A lone tryptophan, set in a helix rich in acidic residues, marked the binding site on the target, a CFEM domain-containing protein from Sordariomycetes (the sequence may represent one domain). The binder was a 119-residue nanobody, numbered sequentially along its chain. All structures and binding outcomes here were computed by a model, and none was measured in an assay.

Target: MQSNHLMIALLATLVAAQDLSGLPACSAQCFTTALPKSKCADTTDFHCLCASKAFIDDVKKCAVKACKTKEQDITLDWARNECHDAGVGI

Starting binder: QVQLAETGGGLVQPGGARTLSCAASESIDDFIRMGWYRQAPGKPRELVAEINPYGRTNYGDSLKGRFTISRDNAANTVNLQMNNLAPEDTALYYCNARDLPSGRDVHYWGQGTQVTVSS

A model of the two together, with the target as the first chain:
Amino acid sequence: MQSNHLMIALLATLVAAQDLSGLPACSAQCFTTALPKSKCADTTDFHCLCASKAFIDDVKKCAVKACKTKEQDITLDWARNECHDAGVGI
Amino acid sequence: QVQLAETGGGLVQPGGARTLSCAASESIDDFIRMGWYRQAPGKPRELVAEINPYGRTNYGDSLKGRFTISRDNAANTVNLQMNNLAPEDTALYYCNARDLPSGRDVHYWGQGTQVTVSS
Repeated sequence: MQSNHLMIALLATLVAAQDLSGLPACSAQCFTTALPKSKCADTTDFHCLCASKAFIDDVKKCAVKACKTKEQDITLDWARNECHDAGVGI
Repeated sequence: QVQLAETGGGLVQPGGARTLSCAASESIDDFIRMGWYRQAPGKPRELVAEINPYGRTNYGDSLKGRFTISRDNAANTVNLQMNNLAPEDTALYYCNARDLPSGRDVHYWGQGTQVTVSS
């Protein structure tokens, strides 16, 4: 499968560029999938990401579908804390 | 009915160390995060440290990296290692657990354990 070469390189760089530690696995893909909707030039800039309503809403919708209730709660709490640290309340 | 029980407080000399332990009546994985707050006489309650089930930690700014929070799932406790204690660390230390049922922020508190640092 040709996709393994490209996917491995892209996923590794995205994970390294964004610190998603402490986030449940079910919602981690939601953040990476929503990045294009942020329209942020630097997709590691949480100040910009947190200010993007489209990005935040898309992550929330994705987590509702992908995670069980407790993981949804942890994802919301995680995002609120990361955004608070970046100076943007959500 | 969530119950949190703190242990490990007491009198300690400056420069000393202490470990506080918080045992929960439910699995510590049932909360979105757990942690420690403290309140000195005449001061507001302040965050000391918190940790979520996936390892995300947050520490109060005034602690200068002297404190370390950890989870012990086998003992079902959340522990606070405090090093190089000084008189300003004298306070009542509270265990806290948070949950977010239906998006509402709910806190559970222990009764607190006193740590007194005196020369």

On the target, Trp78 lay in a helical stretch from Thr69 to Asp85, beside a loop from Asp19 to Pro24. Each variant was compared with the reference, meaning the best design up to that point.

## Variant 1: Y54R

The binder's Tyr54, in CDR2, rested against the target's Gly22, Pro24 and Ile74. Per the model, Y54R probably lowered affinity sharply. The variant could not be placed on the target with confidence. A flexible, charged arginine was likely a poor substitute for a flat ring on this largely nonpolar patch.

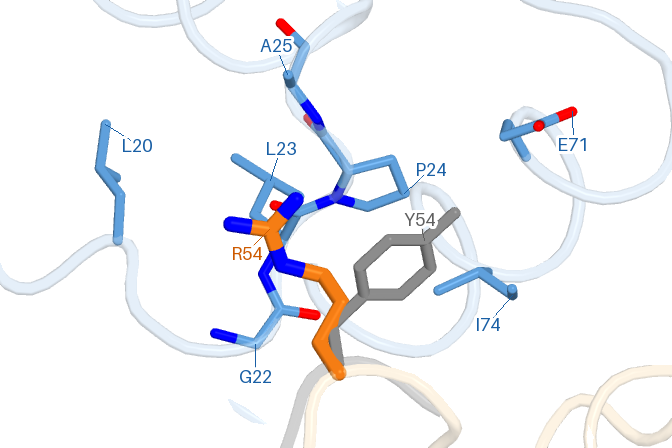
Y54R laid onto the earlier design's pose, with the old side chain gray, the new one orange and the target's residues, including Gly22, Pro24 and Ile74, blue. Only one of the repeated predictions is pictured each time, with dashes for its possible hydrogen bonds; the text counts only contacts that most of the models share.

## Variant 2: Y54P

Proline replaced the same tyrosine, which spanned the target's loop and Ile74 on the helix. The predicted verdict on Y54P was worsened binding, again without a reliable pose. Proline is nonpolar but short, and it restricts the backbone. Together, the two substitutions suggested that the patch needed the broad face of a ring.

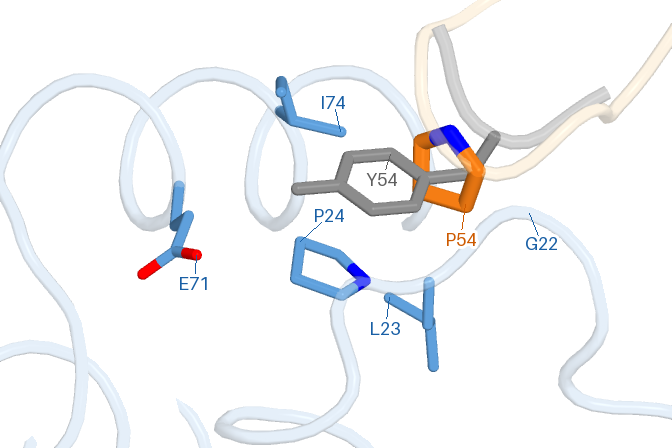
Y54P near the target's Gly22, Pro24 and Ile74.

## Variant 3: R56N

The binder's Arg56, in CDR2, lay against the target's Trp78 and formed salt bridges with Glu82 and Asp85. Given R56N, the model expected greatly diminished binding and settled on no dependable arrangement. Asparagine presumably lacked both the length to cover the tryptophan and the charge to pair with the acids.

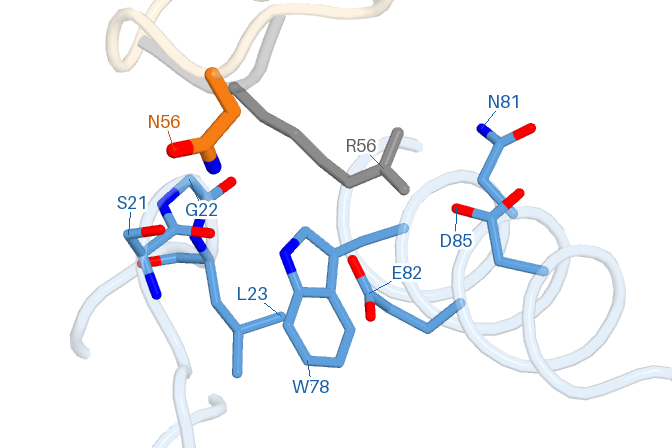
R56N laid onto the earlier design's pose, near the target's Trp78, Glu82 and Asp85.

## Variant 4: D99S

In CDR3, the binder's Asp99 formed a salt bridge with the target's Lys70 but also sat near the like-charged Asp73. Relative to the reference, D99S made the predicted interaction neither stronger nor weaker. Ser99 kept no stable contact, and a backbone hydrogen bond to Lys70 shifted from the binder's Asp30 to Asp29. The lost attraction and the relieved repulsion may have offset each other.

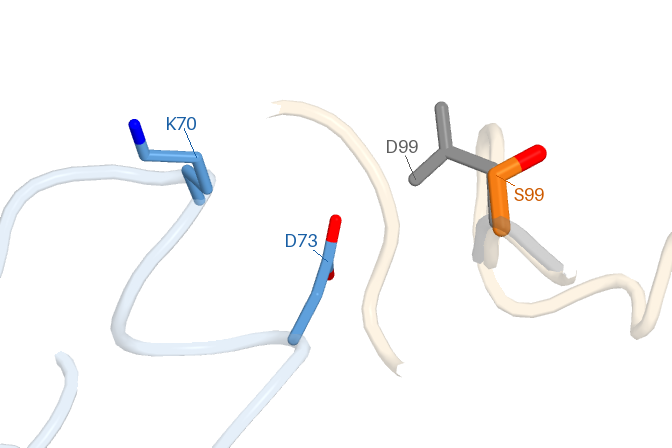
D99S near the target's Lys70 and Asp73.

## Variant 5: N52Y

The binder's Asn52, in CDR2, hydrogen-bonded to the backbone of the target's Gly22. According to the model, N52Y probably caused a large loss of affinity. The position of the nanobody became uncertain. The bulky ring likely could not fit where a small amide had met the target's main chain.

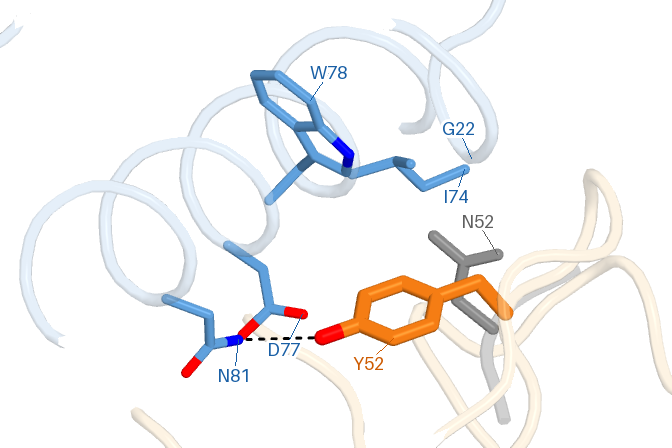
N52Y near the target's Gly22, Ile74, Asp77 and Trp78.

## Variant 6: D30S

The binder's Asp30, in CDR1, made a backbone hydrogen bond to the target's Lys70. For D30S, the computed verdict was steady binding. Ser30 kept the bond, consistent with a contact that did not rely on the side chain.

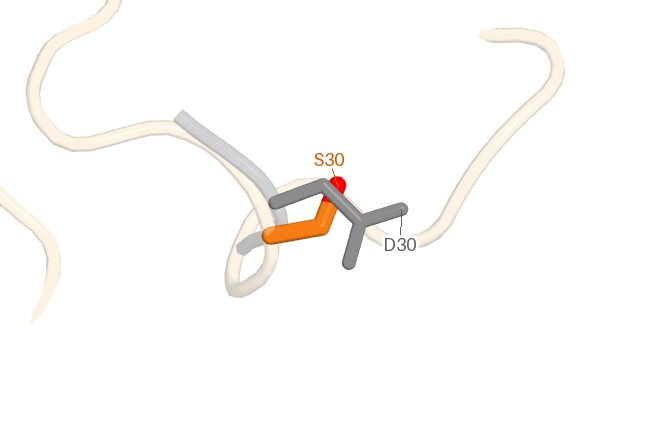
D30S, with no target residue close enough to be drawn.

## Variant 7: N52L

Leucine replaced Asn52, the binder's link to the backbone of the target's Gly22. With N52L, the model expected much poorer binding and gave no trustworthy pose. Leucine is close to asparagine in size, but its side chain cannot hydrogen-bond. Bulk alone therefore seemed insufficient to explain the losses here, as both replacements removed a precisely placed amide.

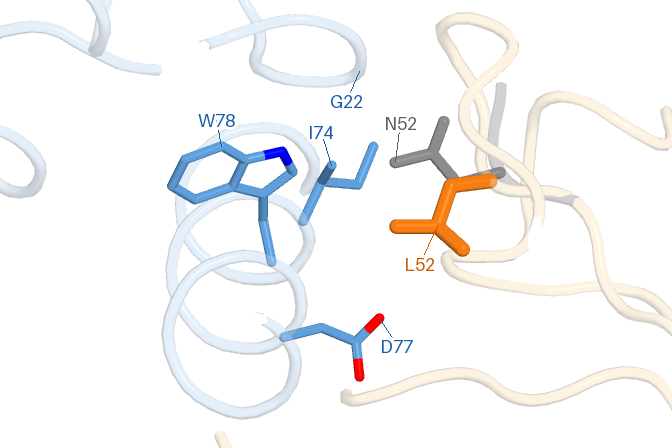
N52L laid onto the earlier design's pose, near the target's Gly22, Ile74 and Trp78.

## Variant 8: D30Y

Tyrosine replaced the binder's Asp30, whose backbone was bonded to the target's Lys70. Against the reference, D30Y left the predicted interaction about as strong. The bond persisted, and the binder's Arg56 gained contact with the target's Asn81. Tolerance of both serine and tyrosine suggested that this side chain contributed little.

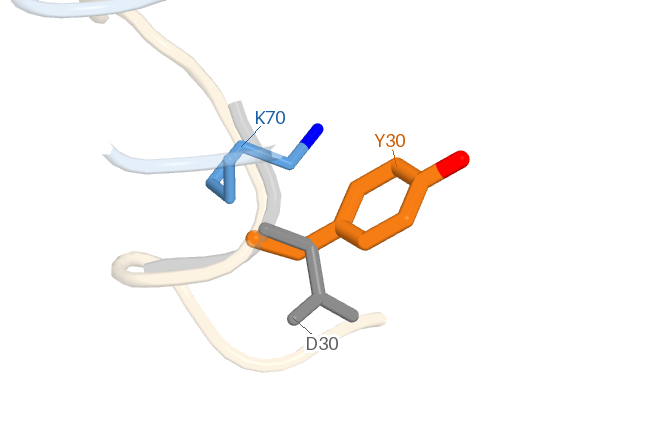
D30Y near the target's Lys70.

## Variant 9: L100G

The binder's Leu100, in CDR3, leaned on the target's Asp73. Per the model, L100G probably boosted affinity, and the variant became the reference. Gly100 only grazed Asp73, but the binder's Ser102 gained a backbone hydrogen bond to that residue, and Tyr54 gained a hydrogen bond to the target's Glu71. Removing a hydrophobic group from beside a carboxylate, and freeing the backbone, may have let CDR3 settle into a better polar fit.

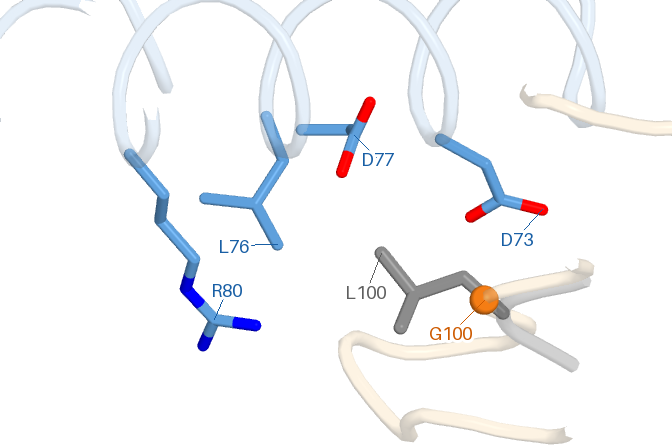
L100G near the target's Asp73, Leu76, Asp77 and Arg80.

## Variant 10: R33Y

The binder's Arg33, in CDR1, formed a salt bridge with the target's Asp77. The model's verdict on R33Y was weakened binding. Tyr33 lay against Asp77 and hydrogen-bonded to the target's Asn81, while the binder's Ser102 lost its backbone bond to Asp73 and touched the target's Arg80. These neutral contacts apparently did not make up for the charge pair.

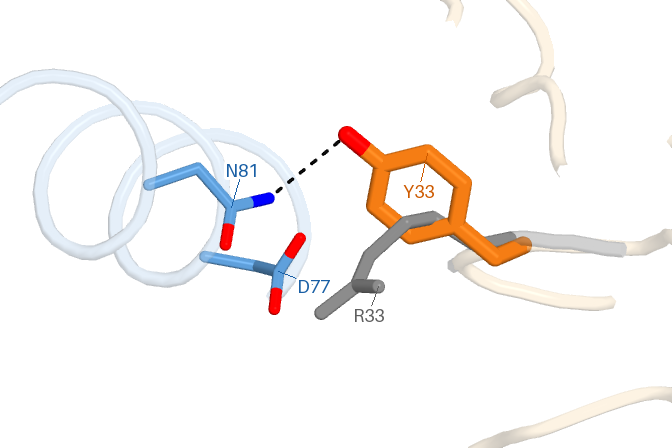
R33Y near the target's Asp77 and Asn81.

## Variant 11: N58R

The binder's Asn58, in CDR2, had no lasting contact with the target. Given N58R, the model expected improved binding, and this change was carried forward with L100G. Arg58 reached the target's Asn81 and formed a salt bridge with Asp85, while the binder's Arg56 switched from Asp85 to Asp19. The binder's Glu50 gained a hydrogen bond to Asn81, and Tyr54 lost its contacts with the target's Leu23 and Glu71. The added arginine probably helped by letting the binder engage more of the acidic surface.

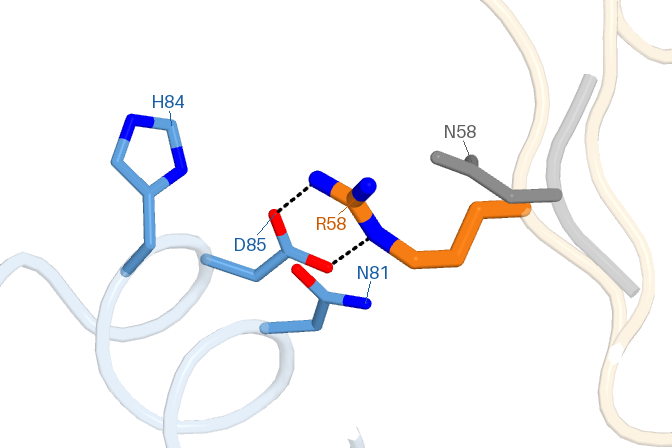
N58R near the target's Asn81, His84 and Asp85.

## Variant 12: P101L

The binder's Pro101, in CDR3, sat against the target's Asp73. Relative to the reference, P101L made the predicted interaction weaker. Leu101 touched both Asp73 and the target's Leu76, but the binder's Ser102 lost its hydrogen bonds to Asp73 and its contact with Thr69. Proline may have held the loop in a shape that presented the serine, which seemed to matter more than extra nonpolar contact.

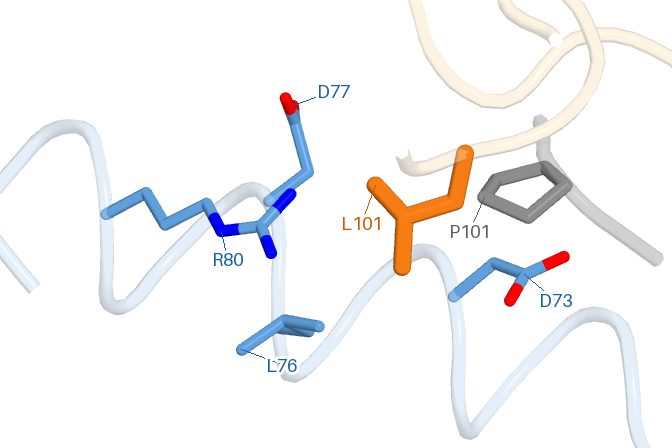
P101L near the target's Asp73 and Leu76.

## Variant 13: R33F

Phenylalanine replaced the binder's Arg33, the salt-bridge partner of the target's Asp77. By the model's estimate, R33F probably reduced affinity severely. Phe33 still touched Asp77, but the binder lost the contacts from Ile32 to Asp77, Glu50 to Asn81 and Arg56 to Asp19. Tyr54 regained the target's Leu23 and Glu71, and Arg56 lay against Glu82. Both aromatic replacements removed the charge facing Asp77, and phenylalanine also lacked a hydroxyl, which may explain its larger penalty.

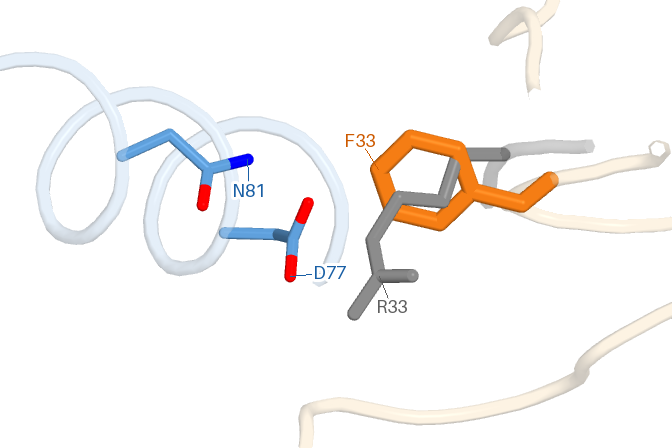
R33F near the target's Asp77 and Asn81.

## Variant 14: E50Q

The binder's Glu50, in CDR2, hydrogen-bonded to the target's Asn81. For E50Q, the predicted verdict was improved binding, and the change joined L100G and N58R in the reference. Gln50 only brushed Asn81, but the binder's Arg58 now hydrogen-bonded to that residue, and Arg56 bonded to the backbone of the target's Ser21. Removing a negative charge probably suited the acidic site and may have freed the nearby arginines to engage it.

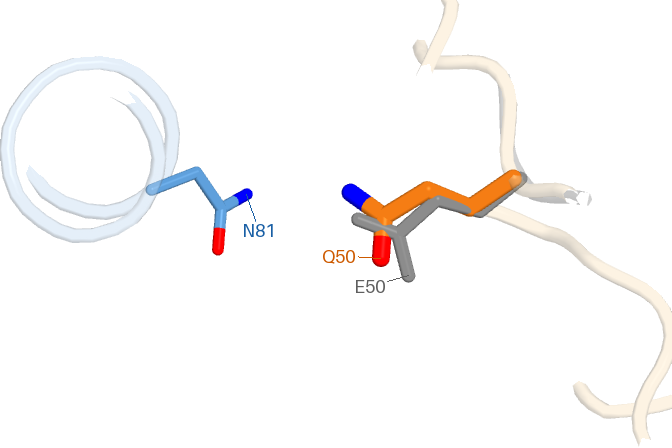
E50Q near the target's Asn81.

## Variant 15: F31D

The binder's Phe31, in CDR1, made only marginal contact with the target's Lys70. Given F31D, the model expected substantially diminished binding. Asp31 held no stable contact, the binder's Asp29 lost its backbone bond to Lys70, and Arg33 no longer lay closely against Asp77. The ring's slight contact did not explain so large a loss. It may have supported the shape of CDR1, and the added negative charge may also have been unfavorable.

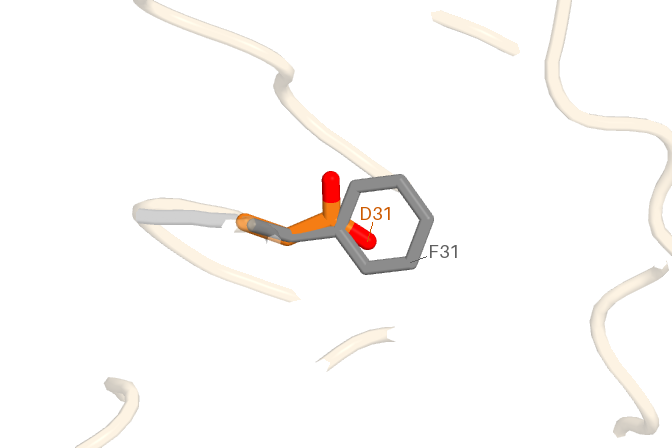
F31D, with no target residue near enough to appear.

## Variant 16: D105E

The binder's Asp105, in CDR3, had no consistent contact with the target. Compared with the reference, D105E left the predicted interaction essentially unchanged, and it was not retained. Glu105 just reached the target's Arg80, to which the binder's Ser102 now hydrogen-bonded. The binder's Arg98 and Asp99 gained salt bridges with Asp77 and Lys70, respectively. Contacts from Asp29 to Lys70, Pro101 to Asp73 and Ser102 to Thr69 disappeared, so gains and losses may have balanced.

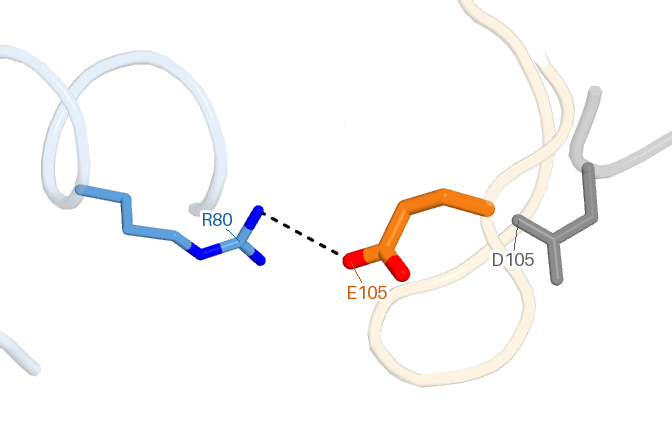
D105E near the target's Arg80.

## Variant 17: G103N

The binder's Gly103, in CDR3, lay at the edge of contact with the target's Asp73. Per the model, G103N probably did not alter affinity, and the reference stood. Asn103 remained just as peripheral, suggesting room for a side chain but little for it to engage.

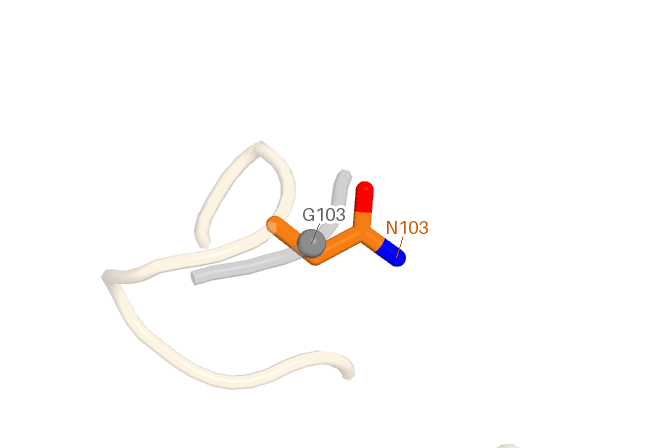
G103N, with no target residue within drawing range.

## Final design and site preferences

The best design carried E50Q+N58R+L100G. It was predicted to bind far better than the starting nanobody, and its interface was modelled with confidence.

Final binder: QVQLAETGGGLVQPGGARTLSCAASESIDDFIRMGWYRQAPGKPRELVAQINPYGRTRYGDSLKGRFTISRDNAANTVNLQMNNLAPEDTALYYCNARDGPSGRDVHYWGQGTQVTVSS

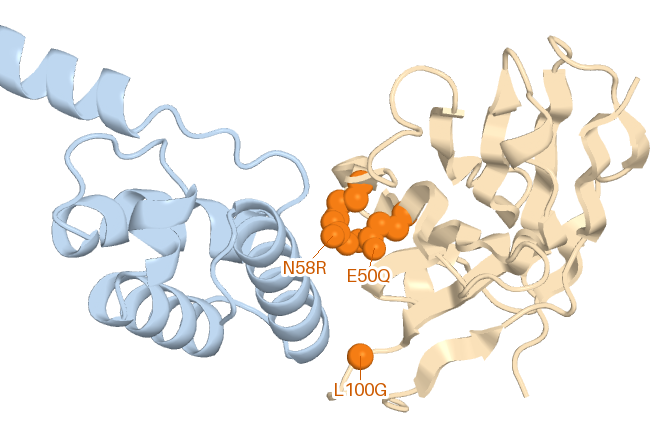
The whole final complex, with the target pale blue, the binder pale orange and the side chains that differ from the start as orange spheres.

The predictions favored long, positive side chains facing the target's acids: the binder's Arg33 at Asp77, Arg56 across Trp78 to Asp19 and Glu82, and Arg58 at Asn81 and Asp85. Beside them, neutral glutamine was preferred to glutamate at position 50. At the target's loop, they favored the small amide of Asn52 for the Gly22 backbone and the ring of Tyr54 over Gly22, Pro24 and Ile74. The binder's Ile32 and Pro53 also covered Ile74, although neither was varied.

In CDR3, the predictions favored glycine at 100 and proline at 101, with Ser102 hydrogen-bonded to the target's Asp73. Binder positions 30, 99, 103 and 105 tolerated the substitutions tried. The changes to avoid, according to the model, were neutral replacements for Arg33 or Arg56, hydrophobic ones for Asn52, loss of the ring at 54, aspartate at 31, and leucine at 100 or 101.